Side-chain replacements in a nanobody modelled against a Micromonospora protein

The target, a nuclear transport factor 2 family protein from Micromonospora, had the sequence: MTTENKSIVKRALAGLVETGDVDTLASFLSDDFVHHRPDSTSTRAEWLAAVRAALGPTAGMQVDILHLLADGDHVVVHSRRRLPDGGSEIVVVDVLRIADGSIAEAWEIIEPVAHAAANVTWWESAPR

The starting nanobody (VHH) had the sequence: QVQLQESGGGLVQPGGSLRLSCAASGRTFGIYAMSWFRQAPGKEREFVATAYLKSGRTFYADSVQGRFTVSRDNAKNTVYLQMNSLKPEDTAVYYCAISKLGGFGVRIAYWGQGTQVTVSS

The two are predicted to dock like this:
């Protein structure tokens, strides 16, 4: 189960990155799929539309999976992505819930590498 | 907030040319790219071209490669789309967009209002 859940998630991500085929990505999602960011939630249709809009600007993006972990119904993908704009990078953590062989829910955390140092100081009293 | 204002649309005969402009105003932080999209009646919006801020590189949809050129004026926060050899199938509302890092690598943070381009004899 956990090995199959990892395989589903890895194929979904790799397929989209390699082919840009949003319909293939959609085939991995349940009908009631929901996508979460810290500040927003998207339905299946809203999320697929956002992915489709991103394909052109991200054409040629490289994805390195750093960790692929699973526990029960959940898969965690920790990745580093290099964008085609001359090397901008983001670190992404995706937590995915698998139900009946489909991705049913996702939570995504994204950190642009260029701004990472600024985030460290939120643990401290603000300077000035 | 960022406001995007497109201009330069209009009616043109097949084989003609138009130049679209998109001016960005407001505070623009963390811009990844300025891009053009278009939407024909009854069709989904599709990607046309992008200019990346970091490198100045450009990238085009296959359907416009060789006919359209996207460029950026660094001093004016303005992106342009030069459209040559226009065809009836280029008829659409053209939208300017600003993307930022996010989601599937980027997300579209701001959309313009659109400008109509009509190519007919």
């Amino acid at each position: 189960m956990t090995t199959e859940n990892k395989s589903i998630v890895k194929r979904a991500l790799a397929g989209l990155v390699e082919t840009g085929d949003v319909d293939t990505l959609a085939s991995f999602l349940s009908d009631d799929f929901v996508h979460h960011r810290p500040d927003s939630t998207s339905t299946r249709a809203e999320w697929l539309a956002a992915v489709r809009a991103a394909l052109g600007p991200t054409a040629g993006m490289q994805v390195d999976i750093l960790h692929l972990l699973a526990d029960g119904d959940h898969v965690v993908v920790h990745s580093r992505r290099r964008l085609p704009d001359g090397g901008s990078e983001i670190v992404v953590v995706d937590v995915l819930r698998i139900a009946d062989g489909s991705i049913a829910e996702a939570w995504e955390i994204i950190e642009p590498v260029a701004h990472a140092a600024a985030n460290v100081t939120w643990w401290e009293s603000a300077p000035r | 907030q960022v406001q995007l204002q497109e201009s330069g649309g209009g009616l043109v005969q097949p084989g003609g040319s138009l130049r679209l402009s998109c001016a960005a105003s407001g505070r623009t932080f963390g811009i990844y790219a300025m891009s053009w999209f278009r939407q024909a009646p009854g069709k989904e919006r599709e990607f046309v071209a992008t200019a990346y801020l970091k490198s100045g590189r450009t990238f085009y949809a296959d359907s416009v490669q060789g006919r359209f050129t996207v460029s950026r004026d660094n001093a004016k926060n303005t992106v342009y789309l030069q459209m040559n050899s226009l065809k009836p199938e280029d008829t659409a509302v053209y939208y300017c967009a600003i993307s930022k890092l996010g989601g599937f690598g980027v997300r579209i943070a701001y959309w313009g209002q659109g400008t109509q381009v009509t190519v007919s004899s």

The site included a target loop around Pro57, the helix preceding it, and a second loop around Asp85 with neighbouring strands. The nanobody approached through all three complementarity-determining regions (CDRs) and its framework, where Phe37 and Phe47 lay against target Pro57. Numbering was sequential along each chain. All structures and effects came from computational prediction, and none was confirmed by experiment. Each variant was built from and compared with the template, the best design up to that point.

The first variant was p.Tyr52Leu/p.Ser55Leu, in CDR2. Tyr52 had hydrogen-bonded to the backbone of target Pro57 and rested against Pro57, Pro84 and Asp85, while Ser55 bonded to the Asp85 backbone. The variant was predicted to bind far worse. No reliable binding arrangement emerged, possibly because leucine has no hydroxyl to offer either loop.

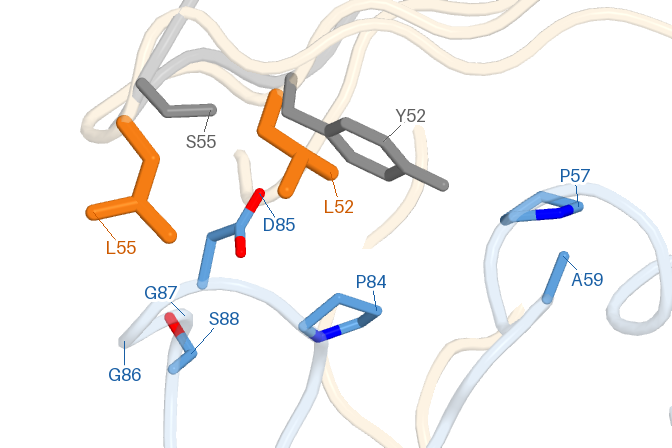
Close-up of p.Tyr52Leu/p.Ser55Leu near target Pro57, Pro84 and Asp85, with old side chains gray, new ones orange and target residues blue. In every panel, a dashed line is a polar contact in that particular model; only those that persist from model to model count as bonds in the text.

Next came p.Tyr32Leu/p.Lys54Asn/p.Phe59Tyr/p.Gly105Val. Tyr32, in CDR1, had also bonded to the target's Pro57 backbone and contacted Pro57, Leu83 and Asp85. In CDR2, Lys54 met target Asp85 and Phe59 met Ala59; Gly105, in CDR3, grazed Leu83 and its neighbours. The combination ranked far worse and could not be placed confidently. Losing the tyrosine's reach was one plausible cause.

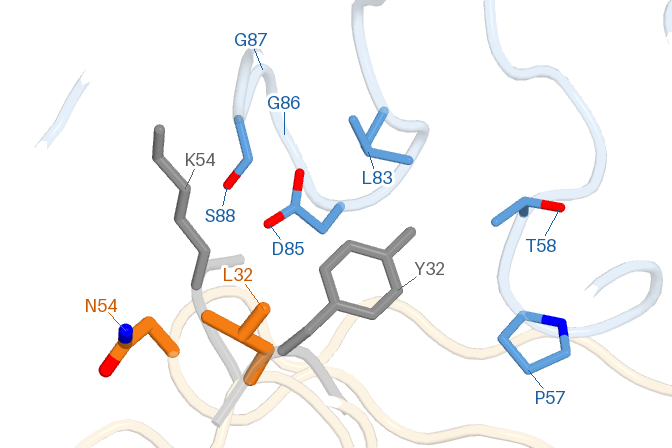
p.Tyr32Leu/p.Lys54Asn laid onto the template's pose, near target Pro57, Leu83 and Asp85.

In p.Tyr52Lys/p.Gly103Phe/p.Phe104Leu/p.Val106Gly, Tyr52 was replaced alongside three CDR3 residues. Gly103 had brushed target Arg81, Glu108 and Ile110, Phe104 lay among Leu16, Val51, Ala54, Leu55 and Met61, and Val106 contacted Ala54 and Thr58. The set was predicted to be strongly deleterious, leaving the complex unresolved. Reduced nonpolar contact at 104 and 106 may have compounded the loss of Tyr52.

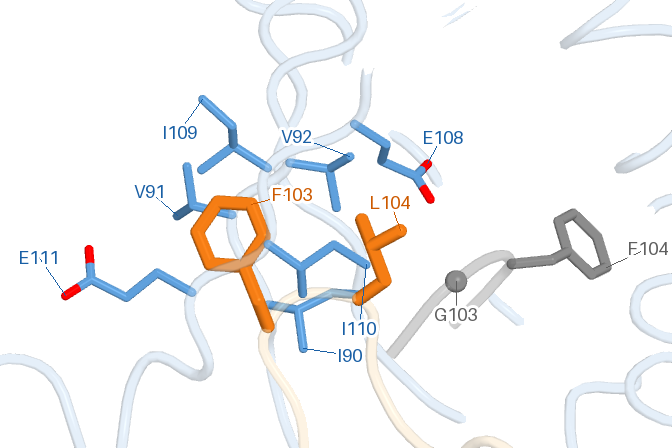
p.Gly103Phe/p.Phe104Leu superposed on the template's pose, beside target Ile90, Glu108 and Ile110.

The pair p.Tyr52Ser/p.Val106Asp replaced the tyrosine spanning the two target loops and the valine against target Ala54 and Thr58. Predicted binding was much worse, with no dependable pose. Serine was probably too short to bridge the loops, and aspartate may have brought charge into a sheltered position.

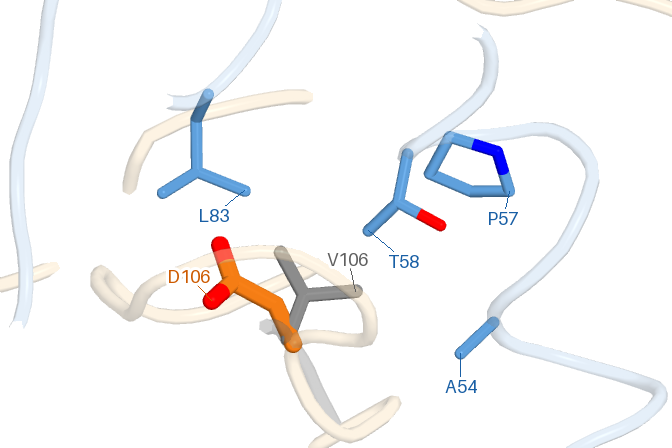
p.Val106Asp laid onto the template's pose, near target Ala54, Thr58 and Leu83.

Variant p.Tyr32His/p.Ser55Arg/p.Arg57His/p.Leu101Phe involved both Tyr32 and Ser55, with their bonds to the target backbone. Arg57, in CDR2, had only skimmed target Pro84 and Gly86, whereas Leu101, in CDR3, sat against Leu83, Ile90 and Pro112. It ranked far below the template. Its placement was too uncertain for contacts to explain the decline.

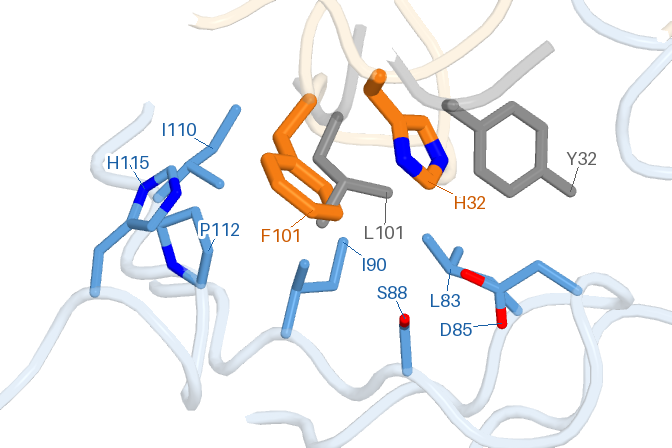
p.Tyr32His/p.Leu101Phe near target Leu83, Asp85, Ile90 and Pro112.

With p.Tyr32Met/p.Ser55Arg/p.Phe59Trp/p.Phe104Tyr, the same two hydrogen-bonding residues changed, as did the phenylalanines at target Ala59 and in the nonpolar patch around Val51. The prediction was for much worse binding, without a settled orientation. Methionine could not have reproduced the Tyr32 hydroxyl bond, although any of the replacements might have contributed.

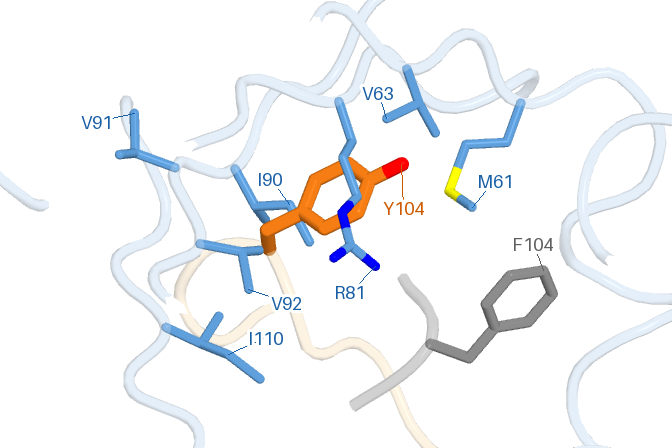
p.Phe104Tyr overlaid on the template's pose, near target Met61, Arg81 and Ile90.

The replacements p.Tyr32Phe/p.Leu101Ile/p.Gly105Met/p.Val106Ile altered Tyr32 at target Pro57 and three CDR3 residues: Leu101 and Gly105 near target Leu83 and Ile90, and Val106 at Ala54. Together they were predicted to be highly deleterious, and no credible complex formed. Three were chemically conservative, so suspicion fell on the bulk added at 105 or the missing hydroxyl at 32.

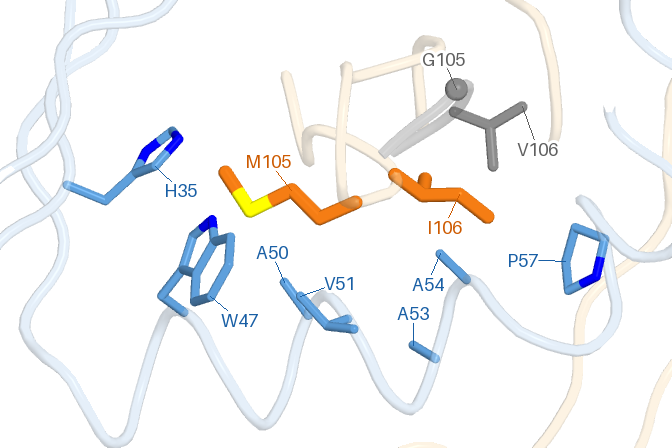
p.Gly105Met/p.Val106Ile near target Trp47, Val51, Ala54 and Pro57.

In p.Tyr52Asp/p.Phe59Leu/p.Gly102Val/p.Gly103Leu, the rings at target Pro57 and Ala59 were removed, and two CDR3 glycines lightly touching Ile110 acquired side chains. This variant ranked much worse and lacked a trustworthy pose. A carboxylate near target Asp85 could have been repelled, and replacing adjacent glycines could have restricted the loop.

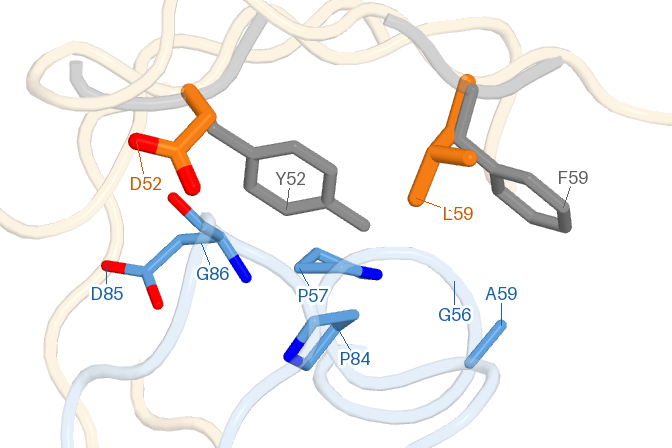
p.Tyr52Asp/p.Phe59Leu placed on the template's pose, near target Pro57, Ala59 and Asp85.

The CDR2 pair p.Ser55Tyr/p.Phe59His replaced the serine bonded to target Asp85 and the phenylalanine on target Ala59. It was predicted to bind better and became the template. Tyr55 gave up the hydrogen bonds but lay across target Asp85, Gly86 and Gly87, while His59 kept the Ala59 contact. Elsewhere, Tyr32 lost its bond to target Pro57 and Lys54 loosened from Asp85. A flat ring may have suited the exposed backbone of the glycines, but neither replacement was tested alone.

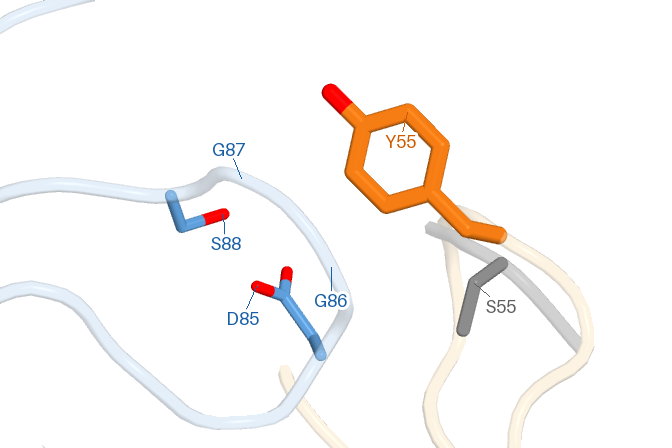
p.Ser55Tyr beside target Asp85, Gly86 and Gly87.

On this template, p.Tyr32His/p.Tyr55His exchanged the tyrosines lying on target Leu83 and Asp85 and along Asp85 to Gly87, respectively. The variant ranked far worse. His32 retained the same partners, but His55 reached only target Gly86. Binder Thr50 and Lys54 gained contact with target Pro57 and Asp85, and the Gly103 backbone bonded to Arg81. Smaller rings may have covered the loop less well, though the contacts hardly explained so large a decline.

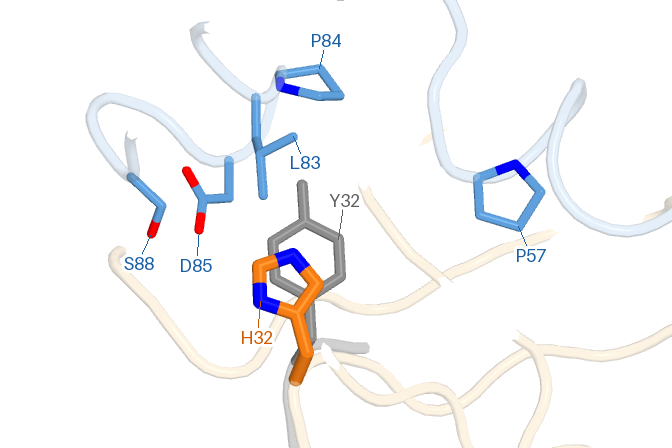
p.Tyr32His near target Pro57, Leu83 and Asp85.

Variant p.Ser35Ala/p.Thr50Leu/p.Leu101Tyr/p.Val106Thr changed Ser35 in CDR1 and Thr50 in CDR2, both marginally touching target Pro57. It also replaced Leu101, against target Ile90 and Pro112, and Val106, against Ala54 and Thr58. The result was predicted to be strongly deleterious, with no reliable placement. Crowding near the proline or added polarity in CDR3 were possible reasons.

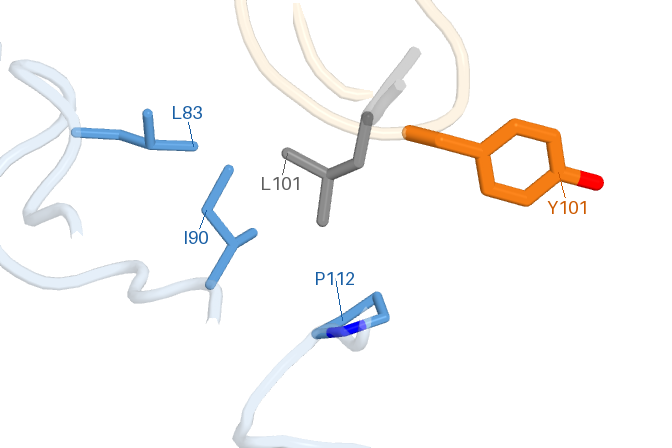
p.Leu101Tyr laid onto the template's pose, near target Leu83, Ile90 and Pro112.

In p.Phe29Ser/p.Tyr55Ser/p.His59Phe/p.Gly105Ser, the residues on the target's Asp85 loop and Ala59 reverted to their starting identities. Phe29, in CDR1, had no persistent target partner, and Gly105 grazed Met61, Arg81, Leu83 and Ile90. Predicted binding was far worse, and the pose became indeterminate. Only Ser29 and Ser105 distinguished this sequence from the start, so one or both probably disturbed it, perhaps through loop conformation.

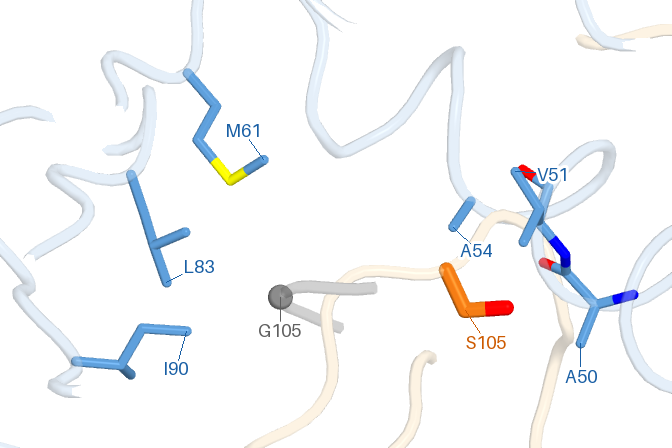
p.Gly105Ser superposed on the template's pose, near target Ala54, Met61, Leu83 and Ile90.

The set p.Lys54Ser/p.Tyr55Ser/p.Gly103Ala/p.Gly105Ser replaced Tyr55 on the target's Asp85 loop and three lightly engaged residues: Lys54 near target Asp85 and Ser88, Gly103 near Arg37 and Ile110, and Gly105 near Arg81. It ranked worse. Ser54 hydrogen-bonded to target Asp85, Ser55 to that residue's backbone and Ser105 to Arg81, while Ala103 made only glancing contacts. Framework Glu44 regained a starting salt bridge with target Arg52. The added polar contacts thus did not explain the ranking; they may have repaid little of the cost of displacing water.

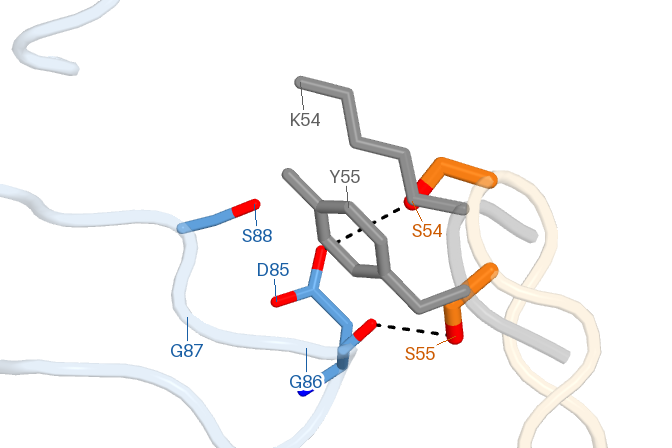
p.Lys54Ser/p.Tyr55Ser beside target Asp85, Gly86 and Ser88.

Another variant was p.Tyr55Ser/p.Arg57Gly/p.Gly103Thr/p.Phe104Met. Tyr55 and Arg57 had both rested on target Asp85 and Gly86, Gly103 brushed Arg37, Glu108 and Ile110, and Phe104 lay against Leu16, Val51, Ala54 and Met61. It was predicted to bind better, and all four replacements were carried forward. The pose shifted, and the Thr103 backbone bonded to target Arg37. Met104 only skimmed target Arg37, Asp39, Ser40 and Ile110, and Gly57 had no steady partner. Ser55 recovered its bonds to target Asp85, Tyr32 its bond and contact with Pro57, and Lys54 its Asp85 contact. Meanwhile, Leu101 left target Ile90 and Pro112, and binder Ile108 left Ala53. A better fit to both target loops may have outweighed the lost nonpolar contacts, although no single replacement could be credited.

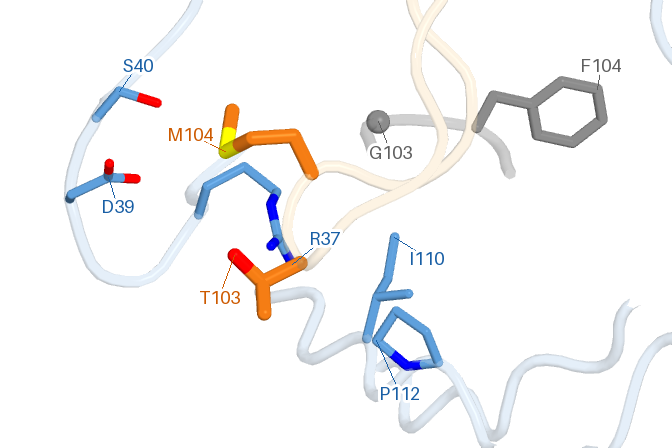
p.Gly103Thr/p.Phe104Met near target Arg37, Asp39, Ser40 and Ile110, with the previous binder laid onto the new pose.

The pair p.Tyr32Val/p.Gly102Trp replaced the tyrosine linking target Pro57, Leu83 and Asp85, and a glycine just touching Ile110, Pro112 and His115. It ranked far worse and yielded no convincing complex. Valine lacked the tyrosine's length and hydroxyl, and tryptophan may not have fitted.

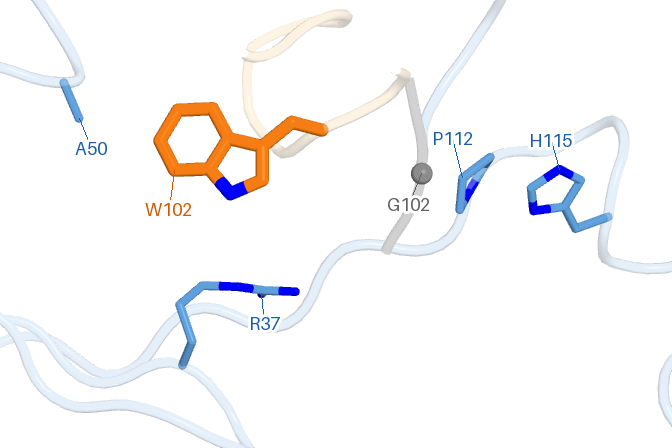
p.Gly102Trp overlaid on the template's pose, near target Arg37, Pro112 and His115.

The best design overall carried p.Arg57Gly/p.Phe59His/p.Gly103Thr/p.Phe104Met relative to the start. It ranked far better than the start and had a confidently predicted interface. Its sequence was: QVQLQESGGGLVQPGGSLRLSCAASGRTFGIYAMSWFRQAPGKEREFVATAYLKSGGTHYADSVQGRFTVSRDNAKNTVYLQMNSLKPEDTAVYYCAISKLGTMGVRIAYWGQGTQVTVSS

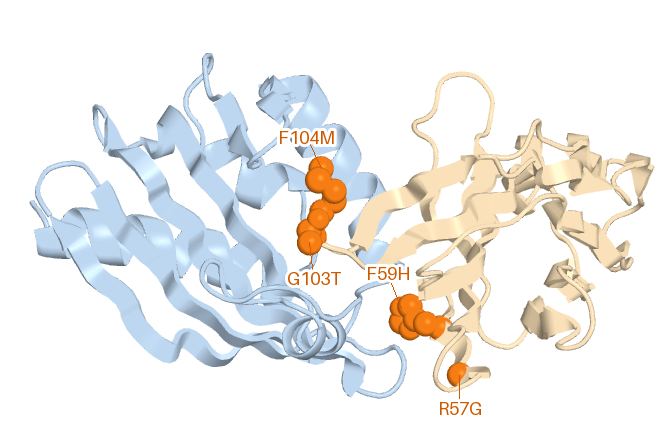
The whole final complex, with the target pale blue, the binder pale orange and side chains differing from the start as orange spheres.

The predictions favored a binder that held both target loops. Tyrosines at 32 and 52 bonded to the target's Pro57 backbone and reached across to Asp85, while framework Phe37 and Phe47 supplied nonpolar rings against the proline. Position 55 accepted either a serine bonding to the target's Asp85 backbone or a tyrosine lying along that loop, and both improved designs had histidine at 59, against target Ala59. In CDR3, the best design set the aliphatic Leu101 and Val106 against target Leu83 and bonded the Thr103 backbone to Arg37; an aromatic ring at 104 was dispensable in that setting.

The predictions disfavored every variant that replaced Tyr32, Tyr52, Leu101 or Val106, or added a side chain at Gly102 or Gly105. These replacements always came in combination, so their individual costs remained uncertain. Extra hydrogen bonds alone did not ensure better predicted binding.